An antibody Fv against the RlpA-like double-psi beta-barrel domain protein of Mycena albidolilacea

Target: MVQTILAASFYDPNGGTGACGSVLQNSDFIVALGEDTWANGAHCGATVPVTYNGHSISVTVADRCPGCNSLHGAHSIDLSRGAISALDSNYENDGIITVQWTLP
Starting binder, heavy chain then light chain: VH: EVQLVESGAEVKKPGSSVKVSCKASGGTFKKYLITWVRQAPGQGLEWVGGFIRILRTANYAQKFQGRVTITADESTSTAYMELTSLTSEDTAVYYCARLEPHPGDLWPPWGQGTLVTVSS VL: DIQLTQSPSSLSASVGDRVTITCQASQDIGSLLNWYQQKPGKAPNLLIYDADKLQTGVPSRFRGSGSGTDFTFTISSLQPEDIATYYCQQLYDTVYTFGQGTRLEIK

Predicted structure:
Amino acid sequence: MVQTILAASFYDPNGGTGACGSVLQNSDFIVALGEDTWANGAHCGATVPVTYNGHSISVTVADRCPGCNSLHGAHSIDLSRGAISALDSNYENDGIITVQWTLP
Amino acid sequence: EVQLVESGAEVKKPGSSVKVSCKASGGTFKKYLITWVRQAPGQGLEWVGGFIRILRTANYAQKFQGRVTITADESTSTAYMELTSLTSEDTAVYYCARLEPHPGDLWPPWGQGTLVTVSS
Amino acid sequence: DIQLTQSPSSLSASVGDRVTITCQASQDIGSLLNWYQQKPGKAPNLLIYDADKLQTGVPSRFRGSGSGTDFTFTISSLQPEDIATYYCQQLYDTVYTFGQGTRLEIK
Repeated sequence: MVQTILAASFYDPNGGTGACGSVLQNSDFIVALGEDTWANGAHCGATVPVTYNGHSISVTVADRCPGCNSLHGAHSIDLSRGAISALDSNYENDGIITVQWTLP
Repeated sequence: EVQLVESGAEVKKPGSSVKVSCKASGGTFKKYLITWVRQAPGQGLEWVGGFIRILRTANYAQKFQGRVTITADESTSTAYMELTSLTSEDTAVYYCARLEPHPGDLWPPWGQGTLVTVSS
Repeated sequence: DIQLTQSPSSLSASVGDRVTITCQASQDIGSLLNWYQQKPGKAPNLLIYDADKLQTGVPSRFRGSGSGTDFTFTISSLQPEDIATYYCQQLYDTVYTFGQGTRLEIK
């Protein structure tokens, strides 16, 4: 497992079905992977620690973020609102934060 | 709930410059994601460029390289597009827009558009 | 820059008709393609992202499909309010080009 520093944005799943097949809620602790880490769903269901400014949470790989790499760079991810709010109380103003995580 | 409000219409002479502002209001500013799209009268959409926050750099369509500068001011939640060496071919409505990597729920906002008229 | 070519450039159809618009990319862009609707005098609205995913609040009569270089946008039963120009846009590279547009009119 290699820890990587990367851009993390956020989104609202709003009860939609994620790319891993589960219905996702905004309060869930989940992550959408960019194309370079998606690996055709191979990581679905994996639990991944994510760290921001010394604060850590665990998220479940549950979705795919099609625009992440193009817009935010290599290894970038999209966290559910619930997940990013637990990492960064100022997440709405920050919009994108730099996190450290271990690829599954 | 995020709104993008652009600066007012401009009338410019050939050879001059224009700087259009785009202020995010009513919510979270995501300054890195603001892009600029223009539309000449009766024509299609043309992507001009955008600012990539994580890289702290702008990216531009090849057509505009050397003439356009896109910046953002976090303290005022405002993005800017400056286009220099204007010609009549630059007459267009200039939109700011937010590109989302995973749009889903949020309706990605566009500004109302800024008409820039270049006439001699 | 990646070029996107839409077909047709314009078309007329009757209410209730199935409408199909295509977008061809100059290179493989995976599924990283959006479809927008622009009504006269208004900014564009995102309808479909990632080739086939419907934006929240968009009617289910709109549908996208395709991958690679060939993409299709379909309106299953045309409504009067669908008079607009439709654009594809690629998000594969960082120069996010648009197709030239397809103007849709109601007979």

Residues are numbered sequentially along each chain, not by an antibody scheme. H: and L: mark the binder's heavy and light chains; residues without a prefix belong to the target.

The site combines a greasy patch around Ala7, Phe10, Leu71 and Ile96 with polar and charged surroundings: Arg64 and Arg81 are basic, while Glu35, Asp63, Asp78, Glu92 and Asp94 are acidic. In the starting model, H:Ile54 packs on Ala7 and His72, and H:Leu99 on Leu71. H:Pro101 lies over Cys65, Gly67, Cys68, Leu71 and His72. On the light chain, L:Ser31 hydrogen-bonds to Arg64 and L:Asp50 forms a salt bridge with it. All structures and binding outcomes described here are computed, and none is an experimental result.

The first mutant is L:S31T/L:V95P. In the starting binder, L:Ser31 hydrogen-bonds to Arg64, while L:Val95 has no steady contact with the target. The binder is changed by L:S31T/L:V95P, and what follows for binding is a predicted enhancement, so this mutant becomes the incumbent. The model offers no clear reason. L:Thr31 is only loosely near Arg64 and Pro66, L:Pro95 still touches nothing, and the L:Asp50 salt bridge is absent; a new hydrogen bond from the backbone of L:Tyr92 to Ser70 is the visible gain. The two changes cannot be separated.

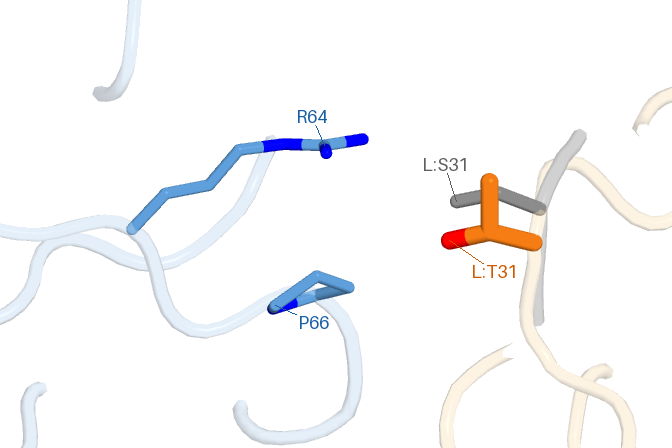
L:S31T near Arg64 and Pro66, with the old side chain in gray, the new one in orange and target residues in blue. In every panel, a dashed line is a polar contact in that particular model; the text goes by what most predictions agree on, which may be fewer bonds.

Next is H:K30T. The incumbent's H:Lys30, in the first heavy-chain loop, packs on Asp94. With H:K30T, the binder may well bind the target less avidly, according to the prediction, and the incumbent stays. H:Thr30 makes only slight contact with Glu92, Asn93 and Asp94. The likely reason is charge: lysine is positive beside acidic residues, and threonine is neutral.

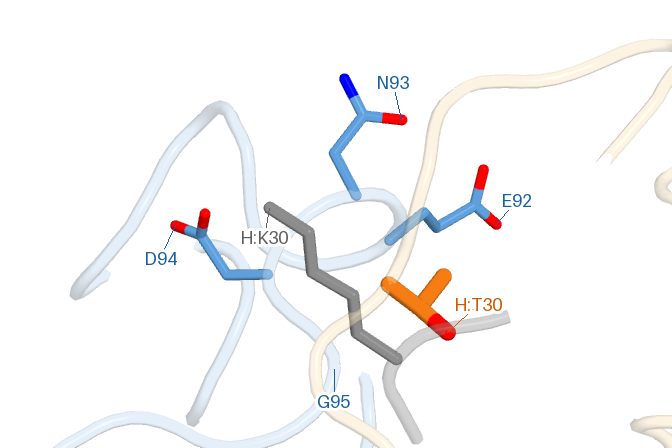
H:K30T beside Glu92, Asn93, Asp94 and Gly95.

H:T28I/L:Y92P changes both chains. H:Thr28 packs on Glu92 and hydrogen-bonds to its backbone; L:Tyr92 uses its own backbone to hydrogen-bond to Ser70. So, the H:T28I/L:Y92P variant versus the incumbent: the variant is predicted to bind weaker, and it is dropped. H:Ile28 packs on Phe10 and Glu92, but both hydrogen bonds go, as do the contacts of H:Lys31 with Phe10 and Gly95. Lost polar contacts may outweigh the added greasy one, although the L:Asp50 salt bridge returns. Which change does the harm is unknown.

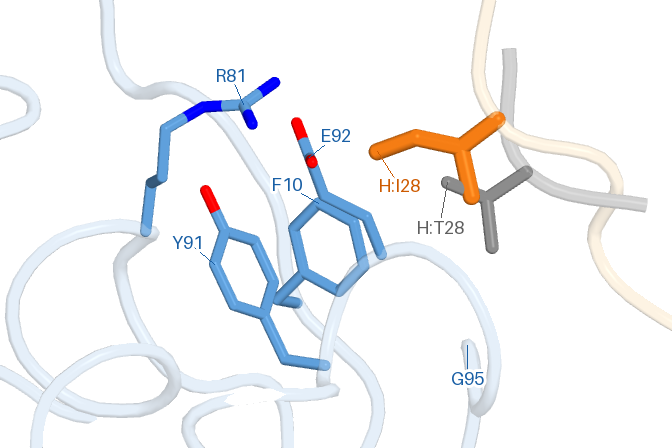
H:T28I, with Phe10, Arg81, Tyr91, Glu92 and Gly95 drawn.

H:K31A tests the neighboring lysine alone. H:Lys31 packs on Phe10 and Gly95 and hydrogen-bonds to the backbone of Phe10. For this variant, binding to the target probably deteriorates in the model's view, and the incumbent remains. H:Ala31 has no steady contact. H:Arg53 gains packing on His72 and Ile96, yet this does not compensate. Alanine is probably too short and nonpolar to replace what lysine does here.

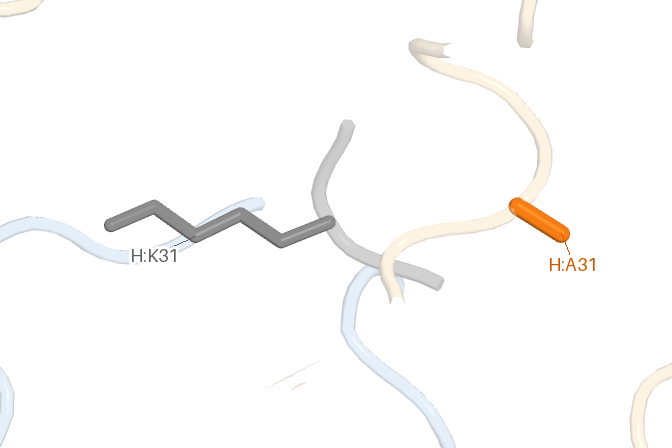
H:K31A, with the old binder laid onto the new pose and no target residue close enough to be drawn.

The H:I54R/H:H102Y mutant alters two heavy-chain loops. H:Ile54 packs on Ile96. H:His102 packs on Tyr11, Cys65 and Asp78, and hydrogen-bonds to Asp78. The outcome of H:I54R/H:H102Y is a large predicted loss of binding to the target, so the incumbent stands. The model gives no reliable placement for this mutant, so its new contacts cannot be read. A plausible cause is the bulky, charged arginine replacing a greasy side chain against Ile96, but the tyrosine may share the blame.

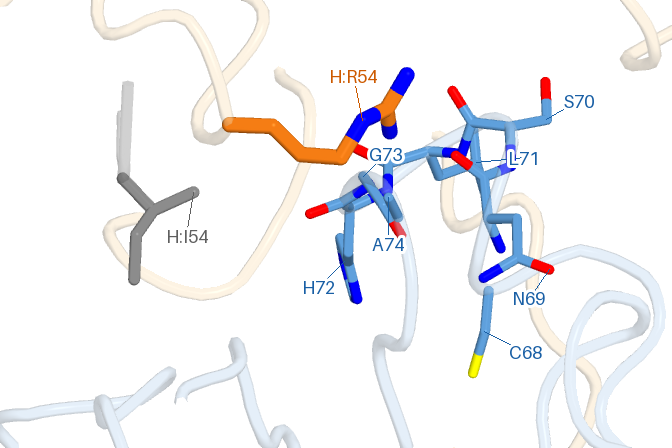
H:I54R laid onto the earlier design's pose, near Cys68, Asn69, Ser70, Leu71, His72, Gly73 and Ala74.

H:D105F/H:P108D works on the third heavy-chain loop. H:Asp105 hydrogen-bonds to Asn14; H:Pro108 has no steady contact. With H:D105F/H:P108D, binding improves in the prediction, and this mutant is the new incumbent. The binder shifts on the target. H:Phe105 now packs on Gly67, Ser70 and Leu71, while H:Asp108 remains out of contact. H:Thr28 and H:Lys30 lose their contacts with Glu92 and Asp94. The broad aromatic surface over Leu71 is the likeliest benefit, though the changes came together.

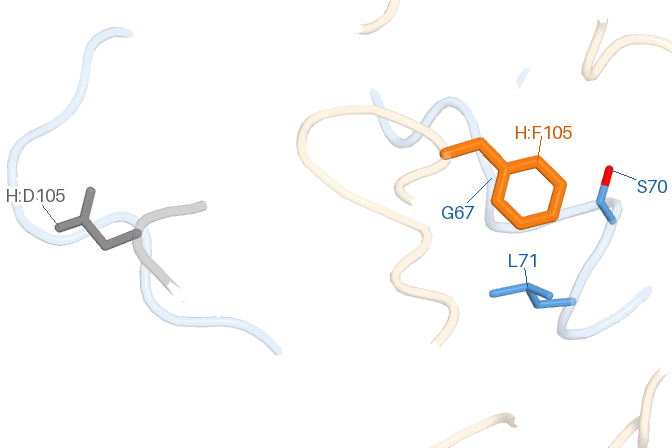
H:D105F near Gly67, Ser70 and Leu71, with the old binder laid onto the new pose.

H:I54V/H:G104I makes one greasy side chain smaller and another larger. H:Ile54 packs on His72 and Ile96, and H:Gly104 lightly touches Pro66. The binder is changed by H:I54V/H:G104I, and what follows for binding is a severe predicted impairment; the incumbent is kept. Again no dependable pose emerges. Valine fills less space than isoleucine, while isoleucine at 104 adds bulk where there was none, and either could be responsible.

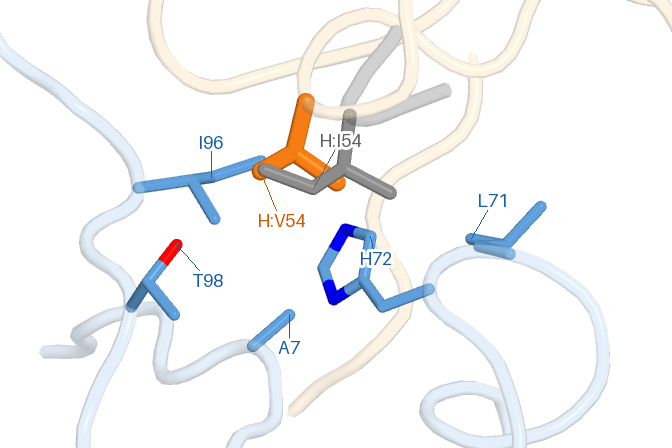
H:I54V near Ala7, Leu71, His72, Ile96 and Thr98.

H:I52T swaps a greasy side chain for a smaller polar one. H:Ile52 only grazes Leu71. With H:I52T, the binder may well bind the target just as before, by the model's estimate, and the incumbent is retained. H:Thr52 has no steady contact. Some packing by H:Leu33 and H:Pro101 is lost, while H:Leu55, L:Leu32 and L:Tyr96 gain some. Since isoleucine contributed little here, little is probably lost with it.

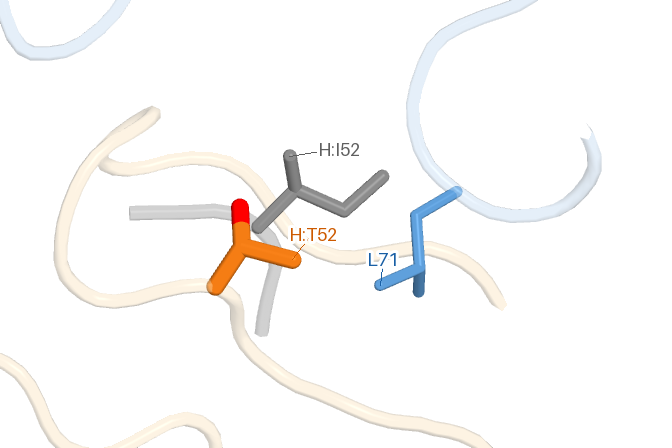
H:I52T near Leu71, with the old binder laid onto the new pose.

H:P101F/L:L32I follows. H:Pro101 packs on Cys65, Gly67, Cys68 and Leu71, and its backbone bonds to that of Gly67. L:Leu32 packs on Glu35. So, the H:P101F/L:L32I variant versus the incumbent: the variant is predicted to bind far weaker, and it is not carried forward. The pose shifts, H:Phe101 keeps only Leu71, and H:Lys31 leaves Phe10. L:Ile32 still packs on Glu35 and adds Pro66. Phenylalanine may be too large for the place proline occupies, but the pair leaves this unproven.

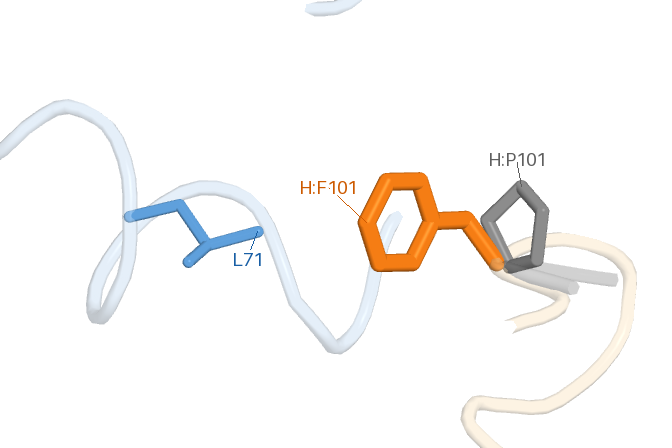
H:P101F near Leu71, with the old binder laid onto the new pose.

H:L33A trims a side chain in the first heavy-chain loop. H:Leu33 packs on Leu71. For the H:L33A variant, binding to the target probably improves, the model suggests, and it becomes the incumbent. H:Ala33 makes only light contact with Leu71, while H:Arg53 gains a hydrogen bond to His72. The smaller side chain may leave room for that arrangement.

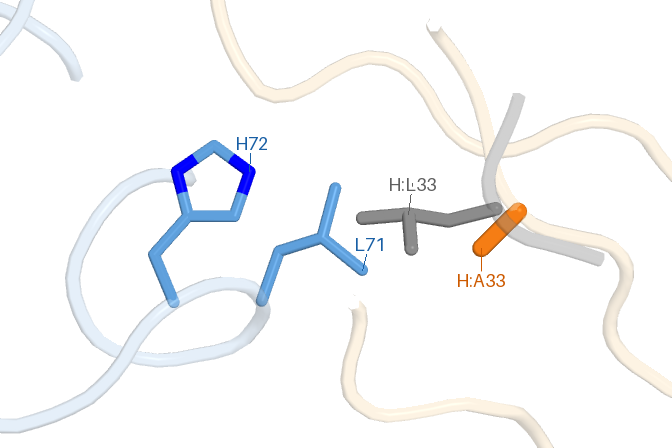
H:L33A near Leu71 and His72.

H:L99F/L:L91N changes a residue in each chain's third loop. H:Leu99 packs on Leu71, and L:Leu91 lightly touches Ser70. The outcome of H:L99F/L:L91N is a large predicted loss of binding to the target, and the incumbent holds. Both new residues keep their predecessors' target contacts, but H:Arg53 loses His72 and L:Leu32 loses Glu35. The cause may be phenylalanine's extra bulk, asparagine's polarity or both.

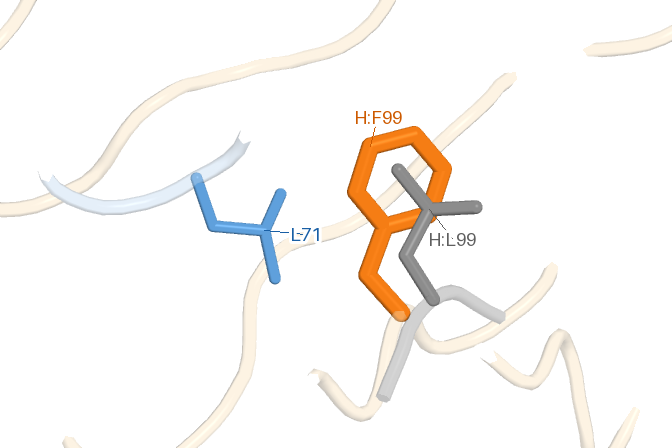
H:L99F near Leu71.

L:L32Y/L:D50G alters the light chain beside Arg64. L:Leu32 packs on Glu35; L:Asp50 has its salt bridge with Arg64. With L:L32Y/L:D50G, binding weakens greatly in the prediction, and the incumbent stays. L:Tyr32 gains hydrogen bonds to Glu35 and Arg64 and packs on Pro66, but L:Gly50 touches nothing and H:Arg53 loses His72. Losing the negative charge opposite Arg64 is a likely part of the cost, though L:Tyr32 is not cleared.

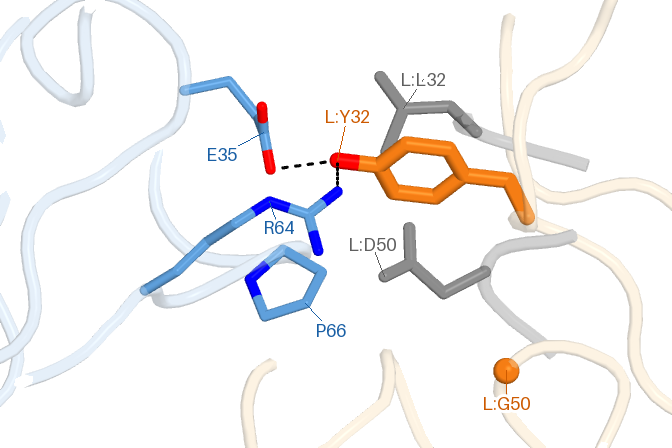
L:L32Y/L:D50G around Glu35, Arg64 and Pro66.

L:L91D returns to the light-chain position near Ser70, this time alone. L:Leu91 makes only slight contact there. The binder is changed by L:L91D, and what follows for binding is a predicted impairment, leaving the incumbent in place. L:Asp91 touches Ser70 just as lightly, but H:Arg53 again loses His72. The direct contacts do not explain the result; putting a charge in place of a greasy side chain may disturb the surroundings.

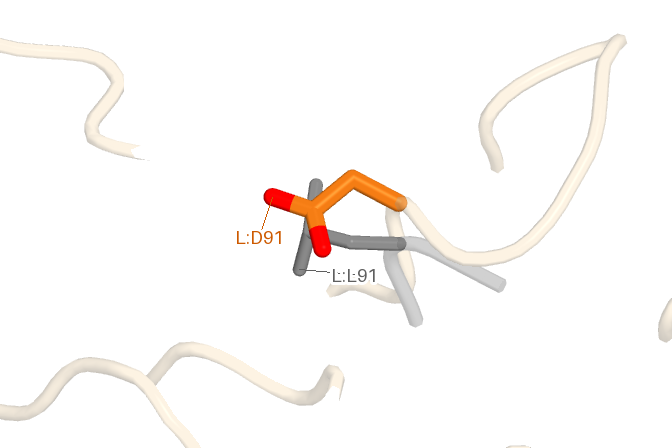
L:L91D, with no target residue close enough to be drawn.

H:R53P/H:F105N replaces two contact residues. H:Arg53 hydrogen-bonds to His72, packs on His72 and Ile96, and pairs its backbone with that of Leu71. H:Phe105 packs on Gly67 and Ser70. With H:R53P/H:F105N, the binder may well bind the target much less avidly, the model predicts, and the incumbent remains. No trustworthy pose is available. Proline cannot reproduce arginine's charged side chain, and asparagine lacks an aromatic ring; the pair does not show which matters more.

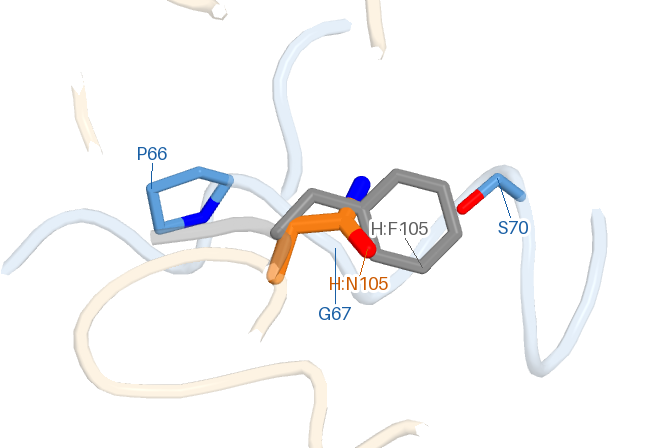
H:F105N near Pro66, Gly67 and Ser70.

H:F105T changes only the aromatic residue, which packs on Gly67 and Ser70. So, the H:F105T variant versus the incumbent: the variant is predicted to bind far weaker, and it is set aside. The model cannot place it reliably either. Threonine is smaller and has no ring, so lost packing surface is the probable reason.

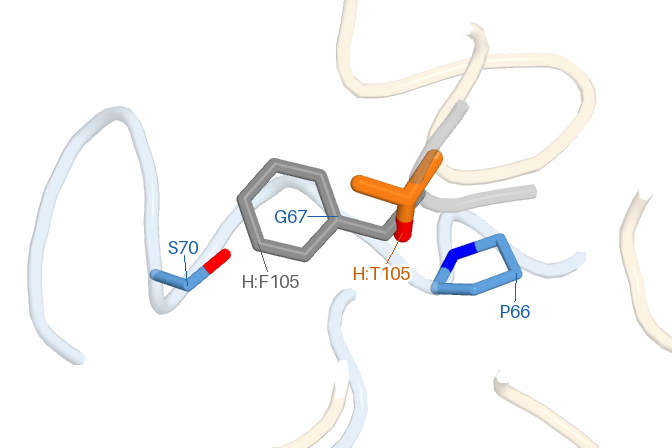
H:F105T near Pro66, Gly67 and Ser70.

The overall best is therefore the H:L33A mutant, which also carries L:S31T, L:V95P, H:D105F and H:P108D. It is predicted to bind far better than the starting binder.

Final binder, heavy chain then light chain: VH: EVQLVESGAEVKKPGSSVKVSCKASGGTFKKYAITWVRQAPGQGLEWVGGFIRILRTANYAQKFQGRVTITADESTSTAYMELTSLTSEDTAVYYCARLEPHPGFLWDPWGQGTLVTVSS VL: DIQLTQSPSSLSASVGDRVTITCQASQDIGTLLNWYQQKPGKAPNLLIYDADKLQTGVPSRFRGSGSGTDFTFTISSLQPEDIATYYCQQLYDTPYTFGQGTRLEIK

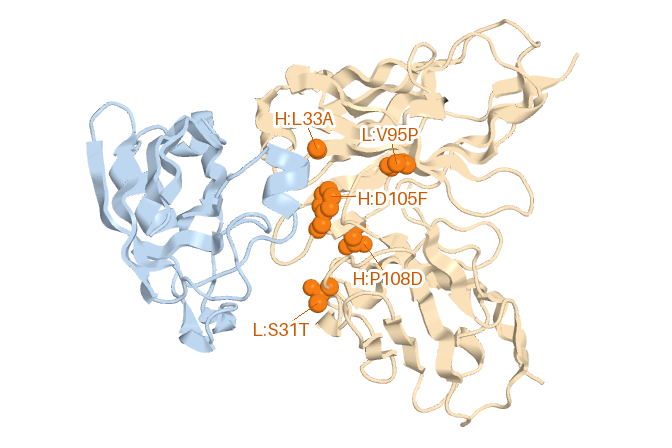
The whole final complex, with the target in pale blue, the binder in pale orange and the side chains that differ from the start as orange spheres.

For this target, the predictions favor a greasy heavy-chain center with charged contacts around it. Position H:105 wants a large aromatic: phenylalanine packs on Gly67 and Ser70, and threonine alone costs a great deal. H:Ile54 fits against Ala7, His72 and Ile96; arginine and valine both fared badly there, though each came with a second change. H:Pro101 and H:Leu99 are best kept, with the same reservation about their phenylalanine replacements. H:33 favors small alanine over leucine, and H:52 tolerates threonine.

Around that center, lysine is favored at H:30, near acidic residues, and at H:31, where it packs on Phe10 despite nearby Arg81. H:Arg53 is worth preserving for His72 and Ile96, and H:His102 for Asp63 and Asp78, although neither was tested alone. On the light chain, an acidic residue at L:50 suits Arg64, again on paired evidence, and L:91 should not be aspartate. L:Thr31 and L:Pro95 are favored only as a pair. The main things to avoid are shrinking the aromatic at H:105, removing the lysines, and adding charge or bulk where a greasy side chain already fits.